# Editing a minibinder against a tetratricopeptide repeat protein

A lone tryptophan marked the binding site on the target, a tetratricopeptide repeat protein from Burkholderiaceae. Around it lay a largely helical surface that mixed nonpolar and charged side chains.

Target sequence: MHERIQHSAVDNPVANGPSLPLWEELTRQGMNSASKQQQATAFTAYEHALTIARRLIEAPPPGRDEDCIAALVVSHHNLADLHADQGNRDAAARLLCQAHEFLIALTLSAERTATFRRIALRHSRETHVALIRHLARYGQHPLIARTLDDASLALSASGPARH

Starting minibinder, 75 residues long: MTEEEKIEKYTKLKKEVIKEAGEKGEKLTAEEVAEAYLENFGEYLTEEKIEKVKELAEKYRDYPEIFMYNLLFVL

The two are predicted to dock like this:
């Protein structure tokens, strides 16, 4: 089975498709609403932005791999921040863990180019830092501890054996 | 600056930029974000890194949210 795309068989990406301009606007709307303490509106915008970012990463526009990875990280972290601001520390931790796990999976993905995987690895340093900051601010968290351990093991086990 | 100090200043700046944009009811441009960033971090950056910030602001002119995120990687 080859990856040939047929115009008539594939839905028009513009009609259903995510875009970085849409992601940027949703993120701006979420940030604006959050700054005004309009939390329900902020959640709606950020959740939509995260959905767009996840769809973008499946088929990034040409030359925009790093921007799609950035959108994925920012979307998770904005939702996590909003949850943390409301005292929902477990929900925030889950989102931070999801972002880190996602980037580690992208880093180890055999179907992605080496360039894409190197970008994912570089940005995983930011998702790692975010987990450490959560622990420093709120104390021990079993899910974060597990996520950090799993990521470290996965990267160590695959580094020397991968080419 | 230590890595902890850099992250703390960036986090504070990000919150200030978001608050200012919300109060104005307008989208901040990447150039406006860069100006605020350089006011807070410029004394800690080499001229090469300051030029990198300006290059990123031009590259991400239409994407100030992505631009803001990329500033983490300049320090």
């Amino acid at each position: 089975m080859h990856e040939r795309i047929q115009h008539s068989a594939v839905d028009n990406p513009v009609a259903n498709g995510p875009s970085l301009p849409l992601w940027e606007e949703l993120t701006r709307q979420g940030m604006n609403s959050a700054s005004k303490q309009q939390q329900a509106t902020a959640f709606t915008a950020y959740e939509h932005a995260l959905t767009i970012a996840r769809r973008l990463i499946e088929a990034p526009p040409p030359g925009r791999d790093e921007d799609c990875i950035a959108a994925l990280v920012v979307s998770h972290h904005n939702l996590a921040d909003l949850h943390a601001d409301q005292g929902n520390r477990d929900a925030a931790a889950r989102l931070l863990c999801q972002a880190h796990e996602f980037l580690i999976a992208l880093t180890l993905s055999a179907e992605r180019t080496a360039t894409f995987r190197r970008i994912a690895l570089r940005h995983s340093r930011e998702t790692h830092v975010a987990l450490i900051r959560h622990l420093a601010r709120y104390g021990q968290h079993p899910l974060i501890a597990r996520t950090l351990d799993d990521a470290s093991l996965a990267l160590s086990a695959s580094g020397p054996a991968r080419h | 600056m230590t890595e902890e100090e850099k992250i703390e200043k960036y986090t504070k700046l990000k919150k200030e930029v978001i608050k200012e944009a919300g109060e104005k009811g307008e989208k901040l441009t990447a150039e406006e974000v860069a100006e605020a960033y350089l006011e807070n971090f410029g004394e800690y950056l080499t001229e090469e890194k300051i030029e990198k910030v300006k290059e990123l602001a031009e590259k991400y002119r239409d994407y100030p949210e992505i631009f803001m995120y990329n500033l983490l990687f300049v320090l």

All structures and binding effects described here were predicted by computation, and none was measured in a laboratory. Each mutant was made from the best design so far and compared with it, and an edit was carried forward only if it improved the prediction.

## 1. E to R at position 3

The first mutant reversed a charge in helix 1 of the binder, where E3 had no lasting contact with the target. Our model suggested that the edit severely hindered recognition of the target. No reliable binding arrangement emerged, a result that the contacts did not explain.

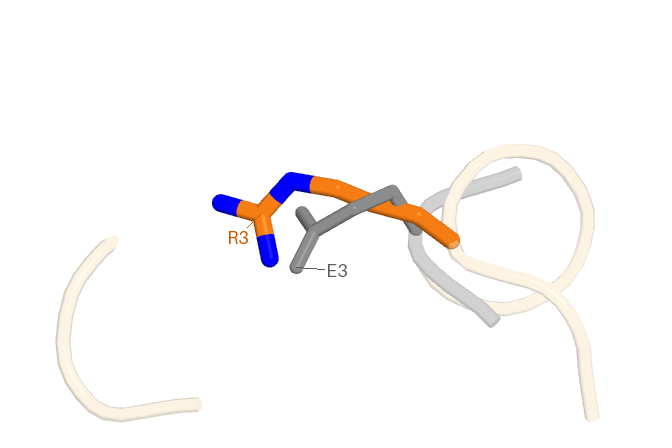
E to R at position 3, overlaid on the earlier pose, with the old side chain gray and the new one orange; target residues, blue in other close-ups, were too distant to draw. The close-ups each come from a single predicted structure, whose polar contacts are dashed; the description keeps to bonds found in a majority of the models.

## 2. Y to R at position 63

Binder Y63, a loop residue resting against target L20, P21 and E24, was replaced by arginine. Per the model, this probably impaired recognition greatly, and the binder could not be placed with confidence. Although arginine could in principle pair with E24, it may have been a poor substitute for a ring against leucine and proline.

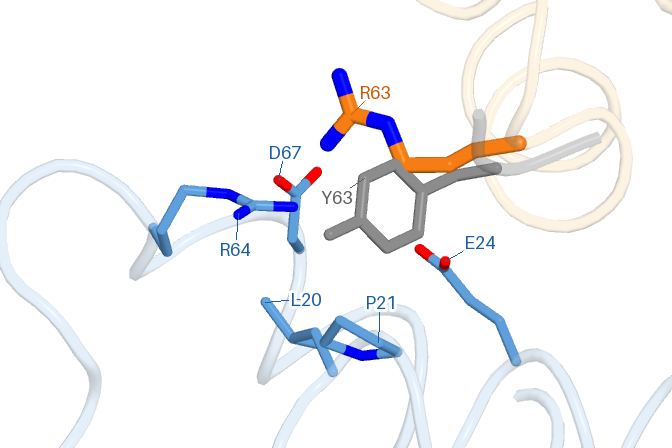
Y to R at position 63, with target L20, P21, E24, R64 and D67.

## 3. F to I at position 73

In helix 4, binder F73 lay against target R122 and H123. Swapped into the best design so far, isoleucine sharply impaired predicted binding and left the complex unresolved. A flat ring can lie along arginine and histidine side chains, and the shorter, branched isoleucine probably could not cover the same surface.

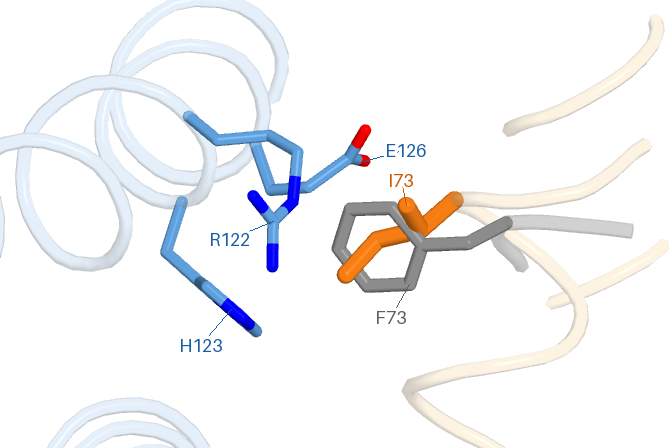
F to I at position 73, with target R122, H123 and E126.

## 4. Y to H at position 60

Histidine replaced binder Y60 in helix 3, which both touched target D67 and formed a hydrogen bond with it. Our model suggested that this strongly hindered recognition, with no dependable pose remaining. Histidine can donate a hydrogen bond, but it may have lacked the reach of the tyrosine hydroxyl.

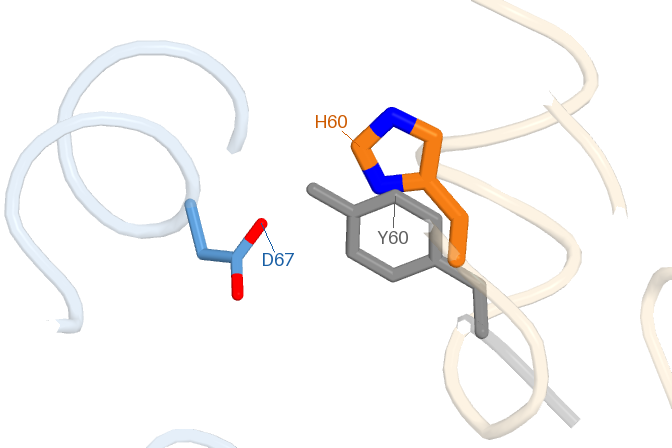
Y to H at position 60, beside target D67.

## 5. P to K at position 64

Binder P64, at the start of helix 4, only grazed target E24. Per the model, lysine here probably caused a large loss of recognition. Despite the prospect of a charge pair, no convincing complex formed. The rigid proline may have mattered more for shaping the backbone than for touching the target.

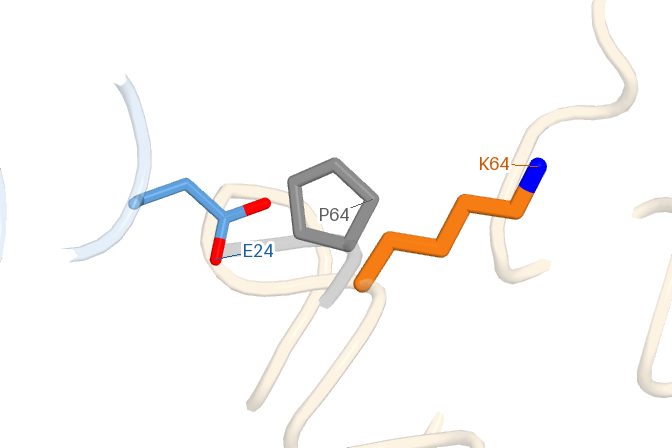
P to K at position 64, beside target E24.

## 6. Y to F at position 60

This edit kept the ring of binder Y60 and removed the hydroxyl available for hydrogen bonding to target D67. Introduced into the best design so far, phenylalanine severely weakened modelled binding, and the pose became uncertain. Together with the histidine mutant, this suggested that D67 called for a donor held at the full length of tyrosine.

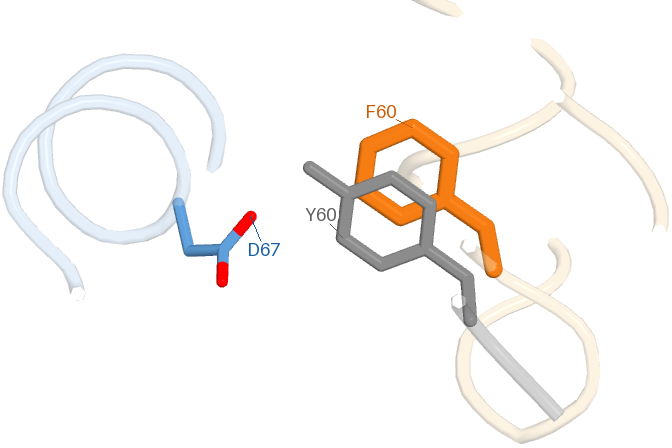
Y to F at position 60, beside target D67.

## 7. A to L at position 21

Binder A21 in helix 1, which made no consistent target contact, was enlarged to leucine. Our model suggested that the edit hindered recognition. L21 nevertheless reached target M31, while binder K14 gained a hydrogen bond to target N78 and binder P64 settled against target E24. These additions did not explain the decline, and showed that more contacts need not mean a better design.

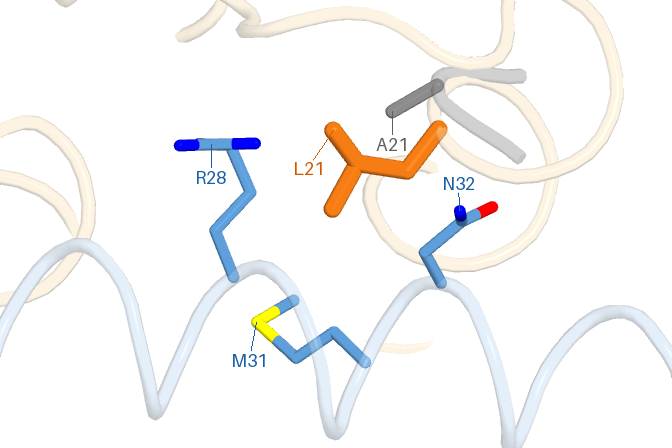
A to L at position 21, with target R28, M31 and N32.

## 8. P to D at position 64

Aspartate took the place of binder P64, which lightly brushed target E24. Per the model, recognition was probably much impaired, and no trustworthy pose was found. Repulsion from E24 was possible, but lysine had also fared badly, so loss of the proline's backbone constraint better fitted both mutants.

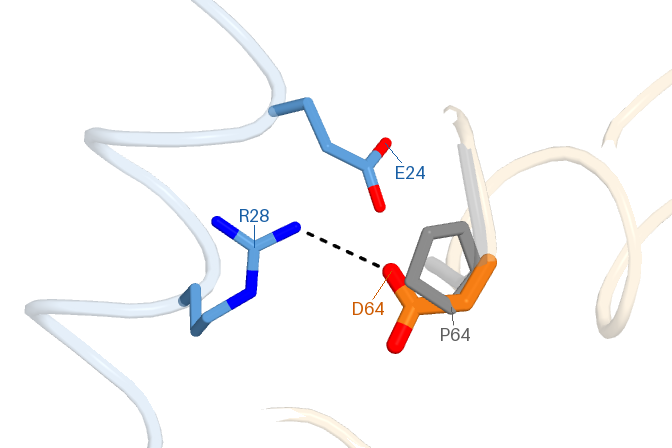
P to D at position 64, with target E24 and R28.

## 9. I to Q at position 7

Binder I7 in helix 1 leaned against target R133. Swapped into the best design so far, glutamine greatly reduced predicted binding and left the binder without a clear placement. The flexible, polar amide may have supported the local packing less well than the nonpolar isoleucine.

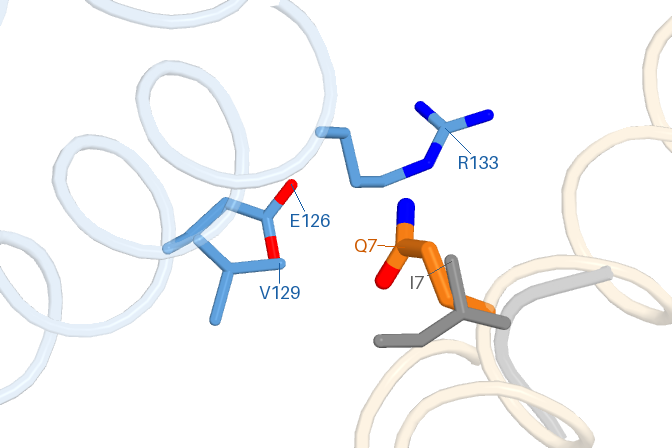
I to Q at position 7, overlaid on the earlier pose, with target E126, V129 and R133.

## 10. Y to W at position 69

Binder Y69 in helix 4 nestled against target A70, V73, V74 and H123, and formed a hydrogen bond with that histidine. Our model suggested that tryptophan here severely hindered recognition. No reliable complex remained, perhaps because the larger ring system could neither fit the same space nor reproduce the geometry of the hydroxyl.

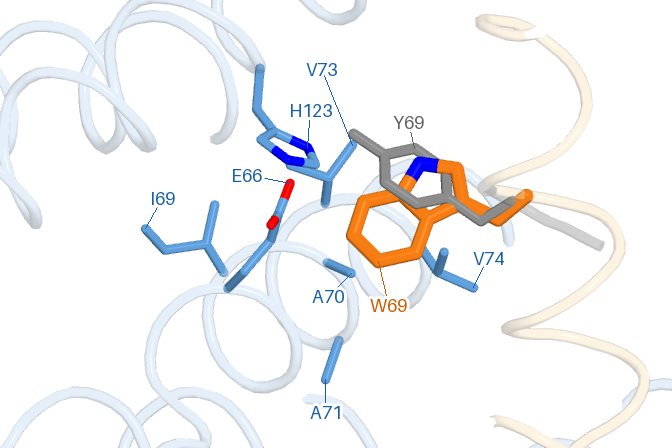
Y to W at position 69, overlaid on the earlier pose, with target residues including A70, V73, V74 and H123.

## 11. Y to L at position 69

Leucine was next substituted for the same binder tyrosine, between the target's nonpolar patch and H123. Per the model, this probably impaired recognition drastically, and the pose was unresolved. Leucine kept the nonpolar character but offered less reach and no side-chain hydrogen bond. With both larger and smaller residues disfavored, the site appeared to need tyrosine's particular shape and polar tip.

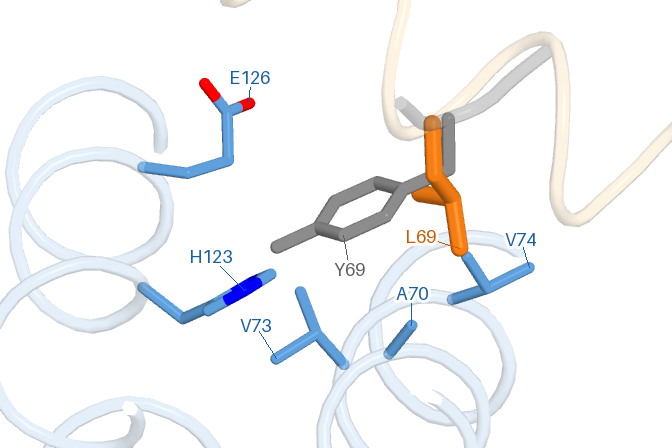
Y to L at position 69, overlaid on the earlier pose, with target A70, V73, V74, H123 and E126.

## 12. I to T at position 7

This edit kept the branching of binder I7, the neighbor of target R133, in a smaller and more polar side chain. In the best design so far, threonine sharply lowered expected binding, and no firm pose emerged. As with glutamine, lost nonpolar bulk was a plausible cause, whether it had served the interface or the binder's own fold.

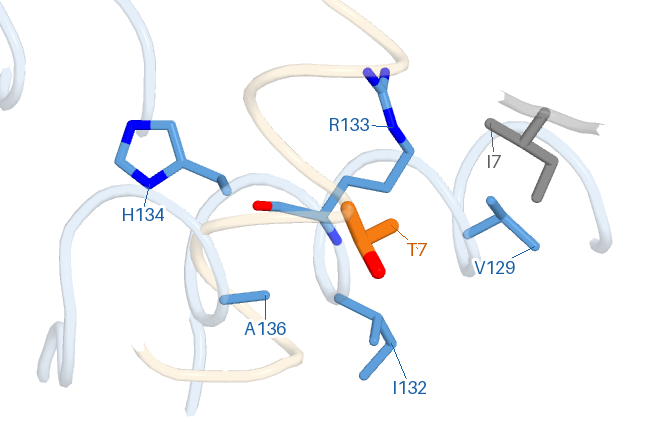
I to T at position 7, overlaid on the earlier pose, with target residues including V129, I132 and R133.

## 13. Y to Q at position 63

Glutamine replaced the binder's loop tyrosine, which covered target L20, P21 and E24. Our model suggested that the edit greatly hindered recognition, leaving the binding arrangement in doubt. A neutral and a charged replacement had now fared alike, which pointed to the missing aromatic surface as the shared cause.

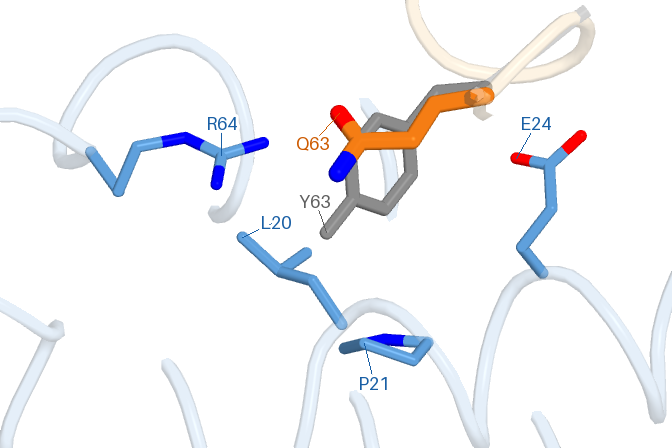
Y to Q at position 63, overlaid on the earlier pose, with target L20, P21, E24 and R64.

## 14. I to F at position 66

Binder I66 in helix 4 sat against W23, the target's tryptophan. Per the model, phenylalanine here probably impaired recognition severely, and the binder had no well-defined position. Two aromatic rings can pack well together, but this space may have been too tight for a second ring. The starting sequence remained the best design so far.

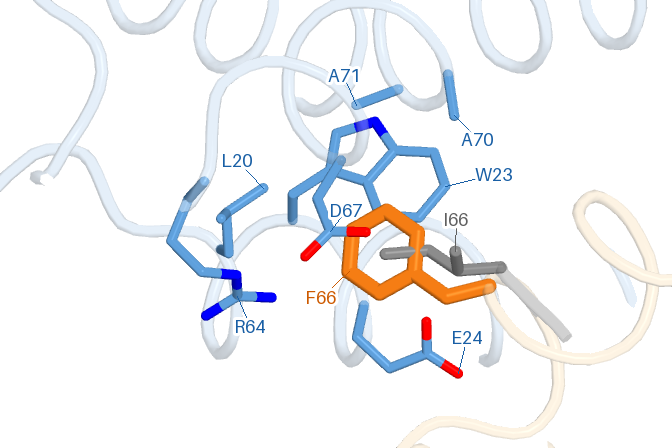
I to F at position 66, with target residues including L20, W23, E24 and D67.

## 15. T to L at position 11

Binder T11 in helix 1 made only glancing contact with target R133. Swapped into the best design so far, leucine boosted predicted binding, and the edit was kept. L11 still only skimmed R133, and binder I7 lost its contact with that residue, so the interface did not explain the gain. Leucine favors helices more than threonine does and may have steadied helix 1.

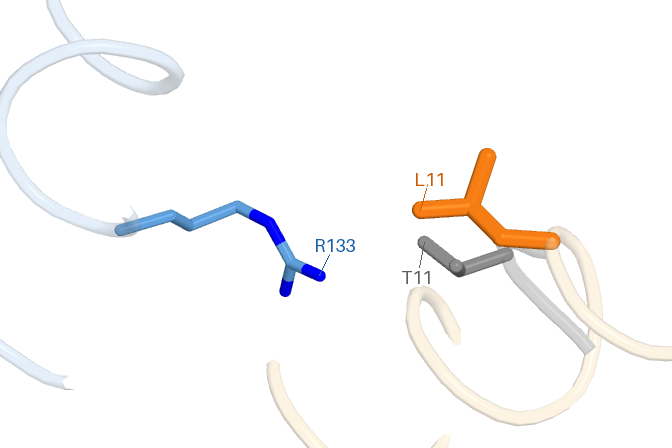
T to L at position 11, beside target R133.

## 16. G to V at position 22

In the design carrying L11, valine replaced binder G22, a helix 1 residue that scarcely reached target N32 and K36. Our model suggested that this enhanced recognition, and the edit was carried forward. V22 now rested against both residues. It probably filled space that glycine had left empty, with the hydrocarbon stem of K36 offering a suitable partner.

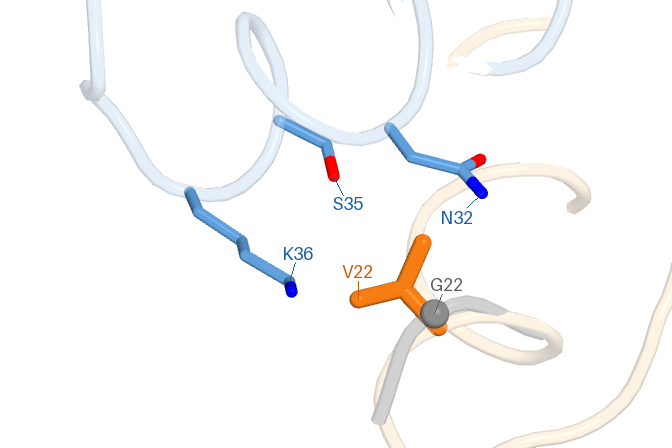
G to V at position 22, with target N32, S35 and K36.

## 17. E to Y at position 65

Binder E65 in helix 4 contacted target W23, E24, T27, R28 and M31. It shared a backbone hydrogen bond with E24, whose negative charge lay near its own. Per the model, tyrosine here probably enhanced recognition, and it joined L11 and V22 in the best design so far.

Y65 kept the same partners and the backbone bond. Elsewhere, binder I66 gained a backbone hydrogen bond to target E24 and binder F73 regained contact with target R122, while binder M68 lost touch with target M31. The likely benefit came from removing charge repulsion and laying a broad ring on a partly nonpolar surface.

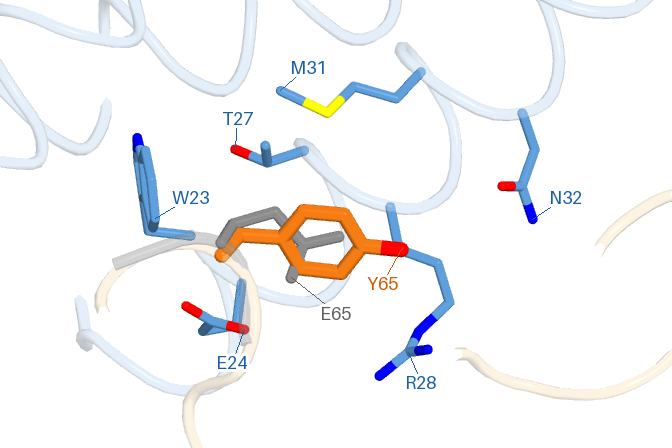
E to Y at position 65, with target W23, E24, T27, R28, M31 and N32.

## 18. K to E at position 27

Binder K27, in a loop, lay against target R28, bringing two positive charges together. Swapped into the best design so far, glutamate greatly impaired predicted binding and was not kept. E27 hardly reached R28, the binder shifted, and binder F73 lost contact with target R122. Packing by the long lysine side chain may have been worth more than a nominally complementary charge.

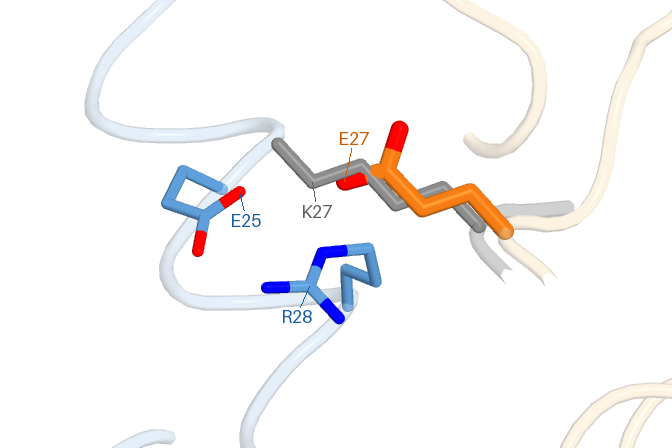
K to E at position 27, with target E25 and R28.

## 19. I to Q at position 18

Glutamine replaced binder I18, which met target M31 from helix 1. Our model suggested that the edit left recognition about the same, so isoleucine was retained. Q18 preserved the M31 contact and added a hydrogen bond to target N32. Binder K14 and P64 gained contacts with target M31 and E24, respectively, while binder Y69 lost one with target E126. The new bond may only have repaid the cost of taking an amide out of water.

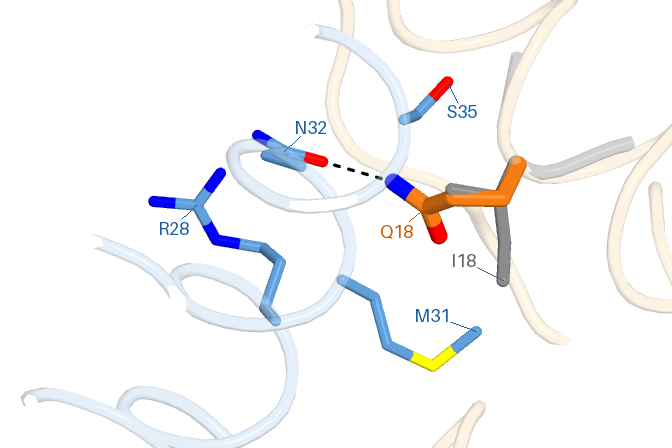
I to Q at position 18, with target R28, M31, N32 and S35.

## The final design

The best design overall was mutant 17, which combined T to L at position 11, G to V at position 22 and E to Y at position 65. It ranked far above the start, and its confidently predicted interface included a salt bridge between binder E8 and target R133.

Final sequence: MTEEEKIEKYLKLKKEVIKEAVEKGEKLTAEEVAEAYLENFGEYLTEEKIEKVKELAEKYRDYPYIFMYNLLFVL

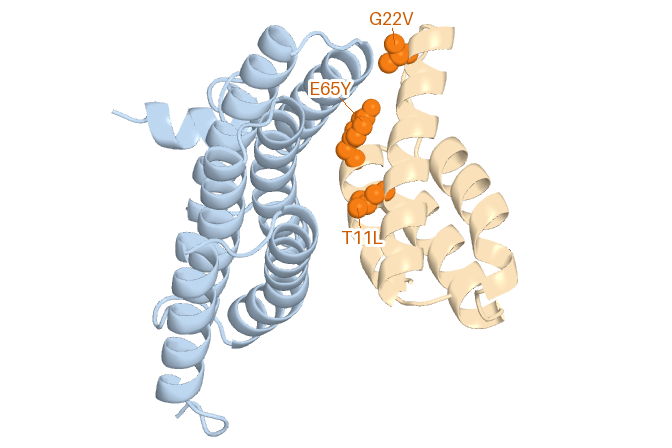
The final complex, with the target pale blue, the binder pale orange and the side chains that differed from the start as orange spheres.

## What the target wanted from a binder

The predictions favored an aromatic face on and near helix 4. Binder Y65 covered the surface from target W23 to M31, with the compact I66 also against W23. Binder Y63 lay over target L20 and P21, and binder F73 against target R122 and H123. At binder positions 60 and 69, tyrosine supplied both packing and a hydrogen bond, to target D67 and H123 respectively.

In helix 1, the predictions favored isoleucine at position 7, leucine at 11 and valine at 22, the last facing target N32 and K36. Position 18 accepted either isoleucine or glutamine. The edits predicted to be worth avoiding were the tested replacements of binder Y60, Y63, Y69 and F73, a charged residue in place of P64, added bulk at 21 or 66, a polar residue at 7, and charge reversal at 3 or 27.